# Substitutions in a nanobody designed against RhaS

RhaS is a bacterial regulatory protein that switches on the genes for using the sugar L-rhamnose. The sequence used here may represent just one of its domains.

Target sequence: MWLRENYRETLQVDKLAGTLNMAPSTLYKYFKKITTLSPLQYQKRLRLDEAQRLMLVEDCDVTEAALMVGYESANQFGREYKRLFGEPPRKNVVNIKTGRQ

Starting nanobody: QWQLVESGGGLVQAGGSLRLSCTASGRTISDYYLGWYRQTAGNEREWVAYITPDGKARYADSVKGRFTISRDNAKNTVYLQMNSLKPEDTAVYYCAAINVRRGRRGSGGFSISWGQGTPVTVSS

Folding the sequences together gives this model.
């Protein structure tokens, strides 16, 4: 829950590793083993999940969602969104809202 | 080719206020989303606020309730009123004109034109 609330902040792996009394590289390895993602990749996933929530729940359009979660390039947002969710943002949102997914 | 010029930055004590302005030349801004971003050394630029052509504003969580974005299309200008400033607001602030490509259903295309930046320092 805490990580989901802090998705926009730079993940402070060194700080977390210090709190857990372990080397940052050890924390990275355990994190990737458990999640199949690096901490930075996981933070990017949380950013894309929030963009999807904004479009589904808050009725933000694709541009607004991309801007609000920190993308400066529409093409990059579209590529990364599709990589995560399997389809472009607008198609994905329409399919979910109409029950086709 | 057009330019975006920011002004109003400077040094201010914590708890103080500043008003940033950004004036466009070469094109009118009436159809653009207008935004403010900020950047500290060694970090990525972060979104602060935007305002739509019809005046809807959105804010980053870190500035909600303290900052207000507004636009004056007749003066070709966007403003950021910054109140209750904190040391963590210290950054270079950039004006942005965001060209949202209007597709049939609001497709996801946009491009950003940037100003040169205006530094803001909030001392404790």
């Amino acid at each position: 829950m805490w990580l989901r609330e802090n998705y926009r902040e730079t993940l402070q792996v060194d700080k977390l590793a210090g709190t857990l009394n372990m080397a940052p590289s050890t924390l990275y390895k355990y994190f990737k083993k458990i999640t199949t993602l690096s901490p930075l990749q996981y933070q990017k996933r949380l950013r894309l999940d929030e963009a999807q929530r904004l479009m589904l729940v808050e009725d933000c359009d694709v541009t607004e969602a991309a801007l609000m979660v920190g993308y400066e390039s529409a093409n990059q947002f579209g590529r990364e969104y599709k990589r995560l969710f399997g389809e472009p943002p607008r198609k994905n949102v329409v399919n979910i809202k109409t029950g086709r997914q | 080719q057009w330019q975006l010029v920011e002004s109003g930055g400077g040094l201010v004590q914590a708890g103080g206020s500043l008003r940033l302005s950004c004036t466009a030349s070469g094109r009118t801004i009436s159809d653009y989303y207008l935004g403010w971003y900020r950047q500290t050394a060694g970090n990525e630029r972060e979104w602060v606020a935007y305002i739509t052509p019809d005046g809807k504003a959105r804010y980053a969580d870190s500035v909600k309730g303290r900052f207000t974005i507004s636009r004056d299309n007749a003066k070709n200008t966007v403003y950021l009123q910054m109140n209750s400033l904190k040391p963590e607001d210290t950054a270079v602030y950039y004006c942005a004109a965001i060209n949202v490509r209007r597709g049939r259903r609001g497709s996801g295309g946009f491009s950003i034109s940037w100003g040169q930046g205006t530094p803001v320092t909030v001392s404790s």

The site centred on a target helix carrying Val62, Thr63, Ala66, Leu67 and Met68, a mostly nonpolar surface that extended to Ala74. Charged target residues bordered it, including the acidic Glu58, Asp61, Glu64 and Glu72 and the basic Arg90.

The starting nanobody met this surface with Ile98, Val100, Phe110 and Ile112 from CDR3, Tyr50 from CDR2 and several framework residues. Numbering is sequential along each chain and follows no antibody scheme. All structures and outcomes below came from computational prediction, and binding was never measured. Each mutant was built on, and compared with, the best design so far, called the working design.

Mutant 1. G108D, in CDR3, was predicted to be beneficial. Glycine had only grazed target Thr63 and Ala74, whereas aspartate rested against target Val62. Elsewhere, binder Tyr33 gained a hydrogen bond to target Glu64 and binder Tyr50 reached target Met68, so the benefit may have been spread across the interface. This mutant became the working design.

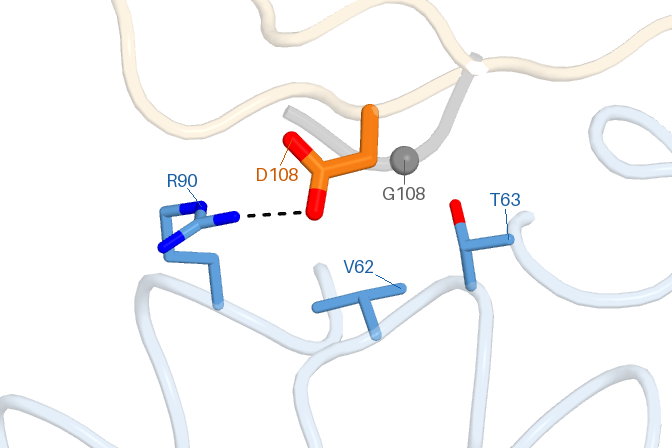
G108D with target Val62, Thr63 and Arg90, showing the old residue in gray, the new one in orange and the target's residues in blue. The close-ups each come from a single predicted structure, whose polar contacts are dashed; some don't hold up in repeat predictions, and the text doesn't count them.

Mutant 2. The CDR2 substitution T52K was expected to help. Threonine had hardly reached target Glu64, but the longer lysine lay against it and formed salt bridges with both it and target Asp61. A positive charge probably suited this acidic pair. Meanwhile, binder Tyr33 shifted from target Glu64 to Asp61 and Thr63, binder Tyr50 took up a hydrogen bond to Glu64, and binder Arg102 lost its salt bridge to Asp61. The working design became G108D/T52K.

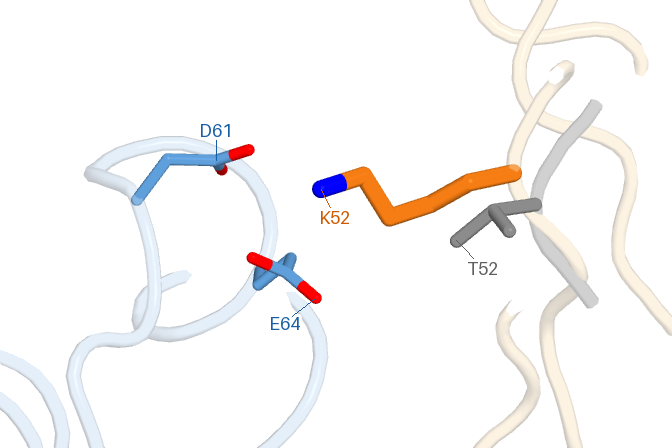
T52K beside target Asp61 and Glu64.

Mutant 3. F110W, in CDR3, was predicted to be strongly deleterious. Phenylalanine had nestled among target Thr63, Ala66, Leu67, Glu72, Ser73 and Ala74. Tryptophan touched the same residues, so the contacts alone did not explain the result, although the larger ring may have fitted poorly.

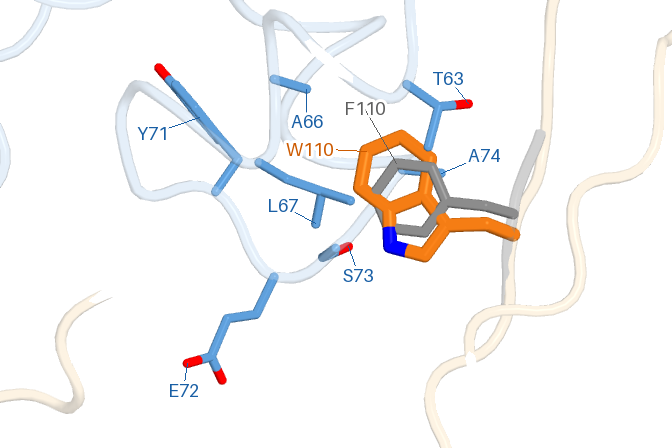
F110W among target Thr63, Ala66, Leu67 and Tyr71 through Ala74.

Mutant 4. D108I was expected to hurt badly. In the working design, binder Asp108 now leaned on target Val62 and Arg90 and formed a salt bridge with the arginine. Isoleucine, having no charge, lost that pairing and only skimmed target Ala74 and Arg90. Other losses included the salt bridge from binder Arg58 to target Glu58.

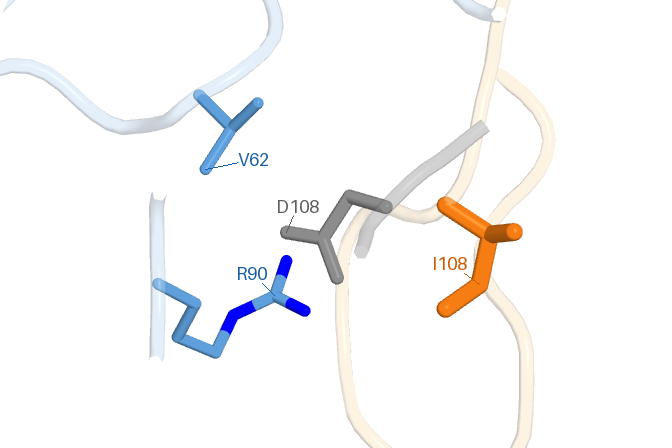
D108I with target Val62 and Arg90.

Mutant 5. In CDR2, K56R was predicted to be neutral. Lysine had made only glancing contact with target Glu64, and arginine found no lasting partner, so little seemed to be at stake. The working design kept its lysine.

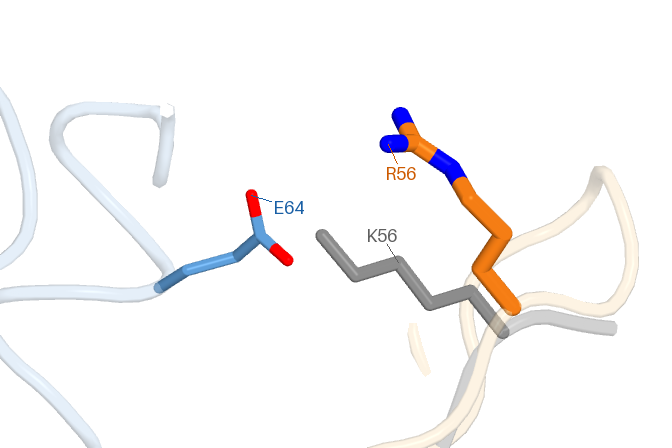
K56R near target Glu64.

Mutant 6. R104Y, in CDR3, was expected to make little difference. Arginine had merely brushed target Arg90, and tyrosine had no consistent contact. Binder Arg102 regained its salt bridge to target Asp61 while binder Gly103 lost a backbone hydrogen bond to target Arg90, perhaps an even trade. The substitution was not kept.

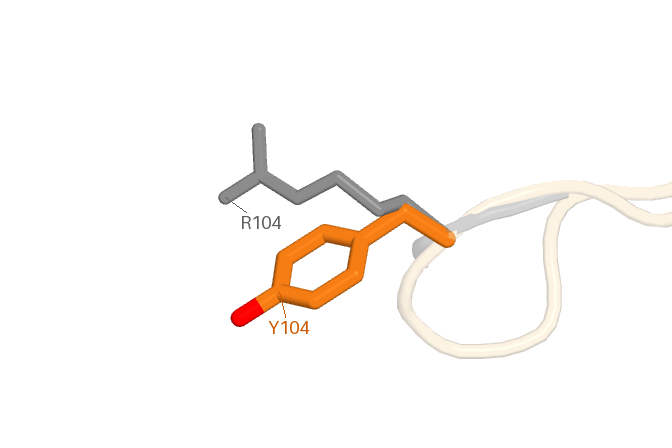
R104Y, with no target residue close enough to draw.

Mutant 7. I112V, in CDR3, was predicted to be highly deleterious. Isoleucine had rested on target Glu72, which valine, one carbon smaller, scarcely reached. Glutamate has a nonpolar stem beneath its charged tip, and covering that stem may have mattered.

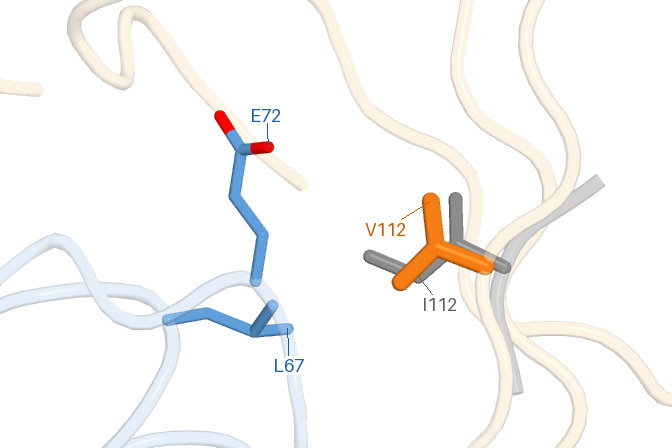
I112V with target Leu67 and Glu72.

Mutant 8. The prediction for G103N, in CDR3, was neutral. Asparagine preserved glycine's backbone hydrogen bond to target Arg90, an interaction that needs no particular side chain, and added nothing new. Glycine stayed.

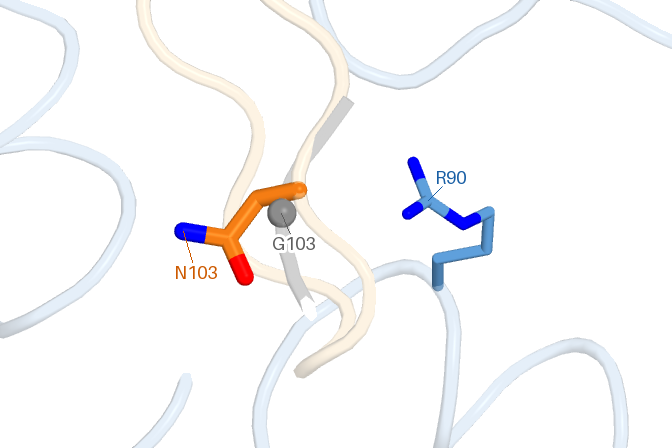
G103N beside target Arg90.

Mutant 9. G103R was expected neither to help nor to hurt. Arginine gave up the backbone hydrogen bond to target Arg90 without settling on another partner, which suggested that the bond was dispensable. The working design was unchanged.

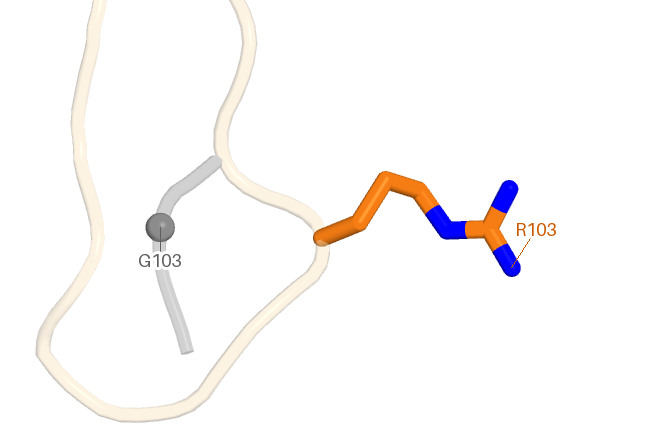
G103R, with the old binder laid onto the new pose and no target residue near enough to draw.

Mutant 10. Y33V, in CDR1, was expected to hurt considerably. Tyrosine had hydrogen-bonded to target Asp61 and lain against both it and Thr63. Valine, short and without a hydroxyl, kept none of this. Binder Lys52 also lost its salt bridge to target Asp61, hinting that the ring helped organize this corner of the interface.

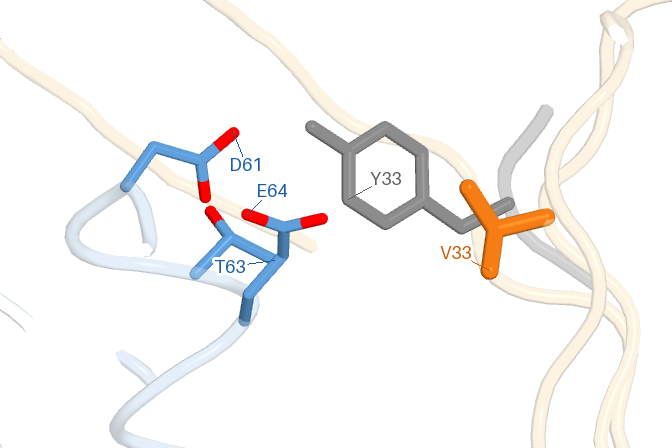
Y33V with target Asp61, Thr63 and Glu64.

Mutant 11. D108Y was predicted to be deleterious. Tyrosine replaced neither the salt bridge to target Arg90 nor the contact with target Val62, and binder Tyr33 and Lys52 lost contacts too. Binder Arg102, Arg105 and Ser107 made new polar interactions with the target, which may explain why the damage was smaller than with isoleucine.

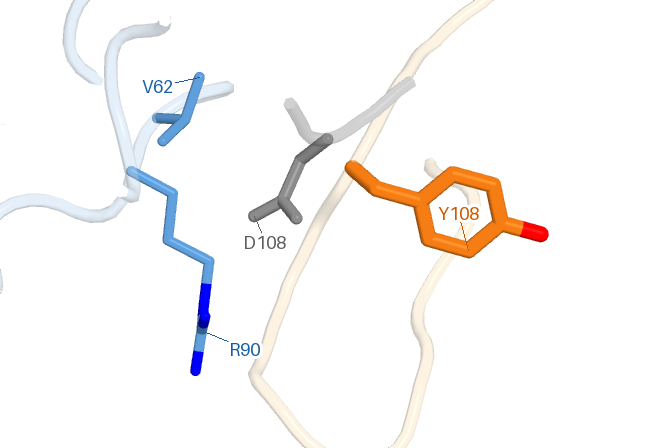
D108Y alongside target Val62 and Arg90.

Mutant 12. F110Y was expected to hurt. The ring kept phenylalanine's neighbours and even added a hydrogen bond to the backbone of target Tyr71. Binder Arg58 gained a salt bridge to target Glu64, while binder Tyr33 eased away from target Asp61. These contacts gave no clear explanation, but together with F110W the result suggested a niche suited to a plain phenyl ring.

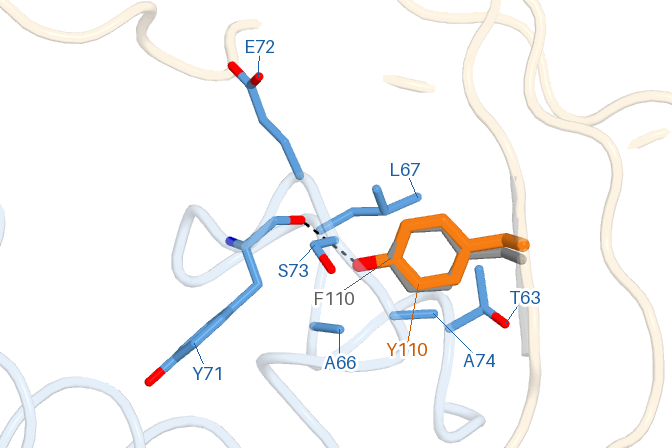
F110Y among target Thr63, Ala66, Leu67 and Tyr71 through Ala74.

Mutant 13. The charge reversal R104D was predicted to be neutral. Like arginine, aspartate stayed at the fringe of target Arg90, apparently too peripheral for its charge to count. It was not carried forward.

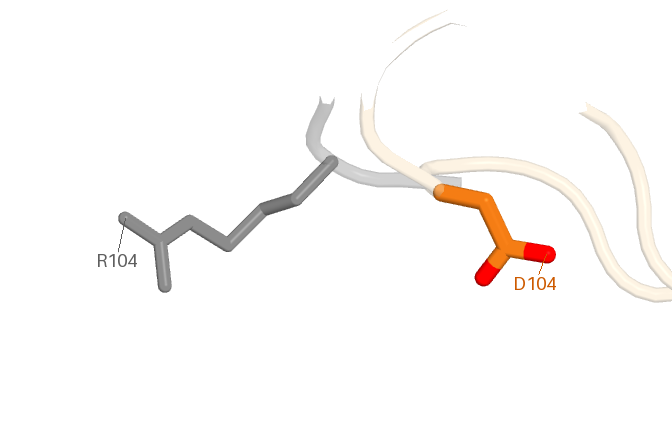
R104D, with no target residue within drawing distance.

Mutant 14. Little change was expected from S107F, in CDR3. Serine had lightly touched target Pro88 and Arg90, whereas phenylalanine settled against target Gly78, Lys82 and Pro88. Why the added contact brought no benefit was unclear, and serine was retained.

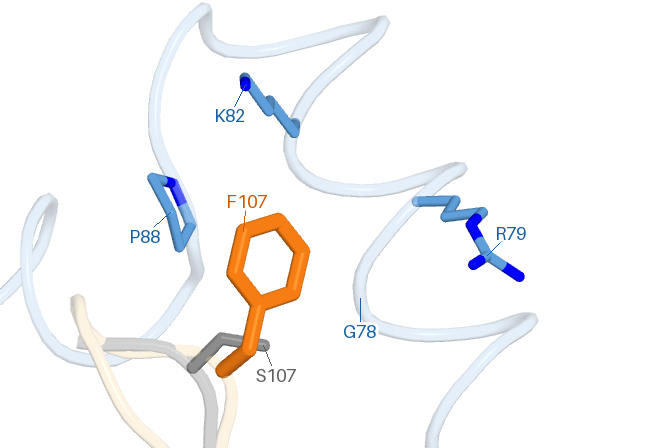
S107F with target Gly78, Arg79, Lys82 and Pro88.

Mutant 15. I98R, in CDR3, was predicted to be severely deleterious. Isoleucine had sat against target Leu67. With arginine, the nanobody could not be placed reliably on the target, so no new contacts could be read. A long, charged side chain was probably a poor match for this nonpolar patch.

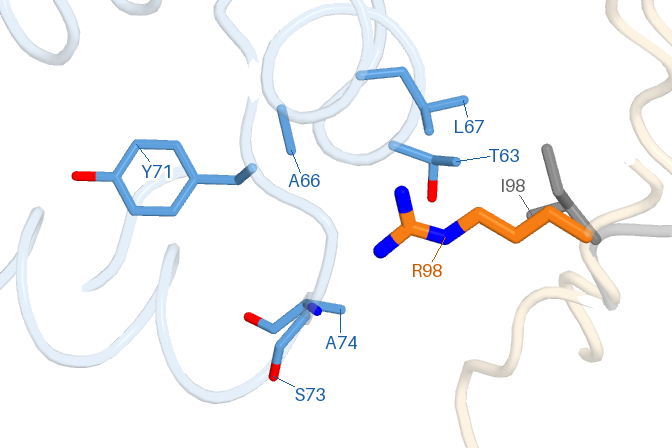
I98R with target Thr63, Ala66, Leu67, Tyr71, Ser73 and Ala74.

Mutant 16. D108E was predicted to be neutral. Glutamate kept the salt bridge to target Arg90, although it left target Val62 and approached the like charge of target Asp61. Since both acids fared similarly, and glycine, isoleucine and tyrosine fared worse than aspartate, negative charge appeared to be what mattered. Aspartate remained.

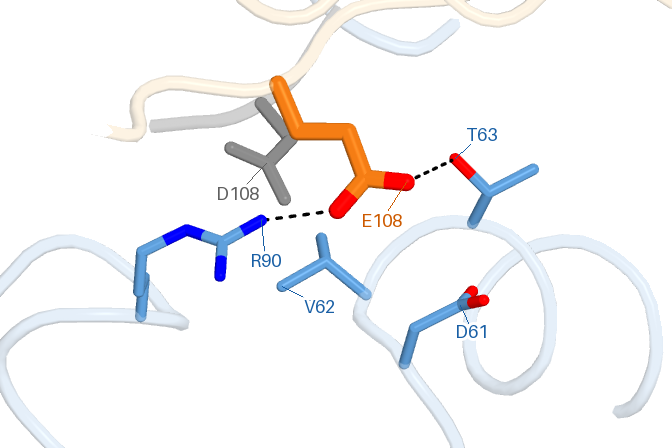
D108E with target Asp61, Val62, Thr63 and Arg90.

Mutant 17. Y50I, in CDR2, was expected to help. Tyrosine had hydrogen-bonded to target Glu64 and pressed against it and Met68, while isoleucine only brushed target Leu67, so its own contacts did not explain the gain. However, binder Arg58 switched its salt bridge from target Glu58 to Glu64, and the smaller side chain may have eased that arrangement. Y50I joined the working design.

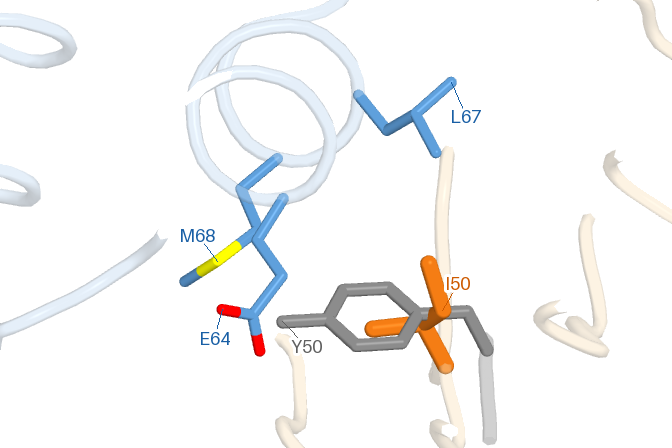
Y50I with target Glu64, Leu67 and Met68.

The best design overall was Y50I/T52K/G108D. It was predicted to be far better than the starting nanobody, with moderate confidence in the modelled interface.

Final nanobody: QWQLVESGGGLVQAGGSLRLSCTASGRTISDYYLGWYRQTAGNEREWVAIIKPDGKARYADSVKGRFTISRDNAKNTVYLQMNSLKPEDTAVYYCAAINVRRGRRGSDGFSISWGQGTPVTVSS

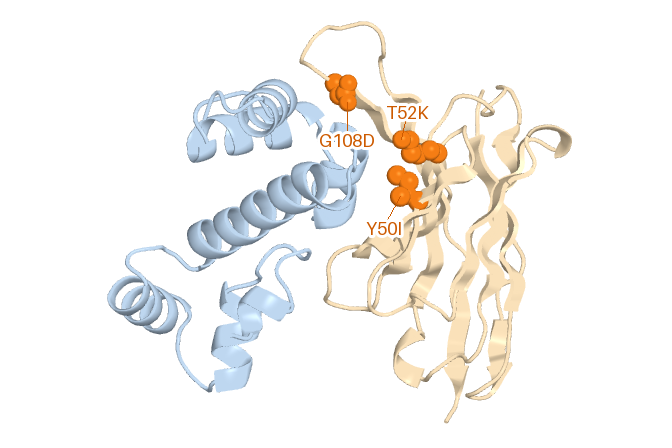
The final complex, with the target in pale blue, the nanobody in pale orange and the side chains from Y50I/T52K/G108D as orange spheres.

Against this target, the predictions favored a closely fitted nonpolar centre: binder Phe110 in the niche around target Ala66 and Ala74, binder Ile98 on target Leu67, and binder Ile112 on target Glu72. A larger or more polar ring at 110, arginine at 98 and the shorter valine at 112 were all changes to avoid.

Around that centre, they favored complementary polar groups: an acid at binder position 108 for target Arg90, lysine at 52 for target Asp61 and Glu64, and tyrosine at 33 for target Asp61 and Thr63. Removing the acid or shrinking that tyrosine to valine was expected to hurt. At binder position 50, isoleucine was preferred to tyrosine despite making less contact, while positions 56, 103, 104 and 107 tolerated the substitutions tried but offered no predicted gain.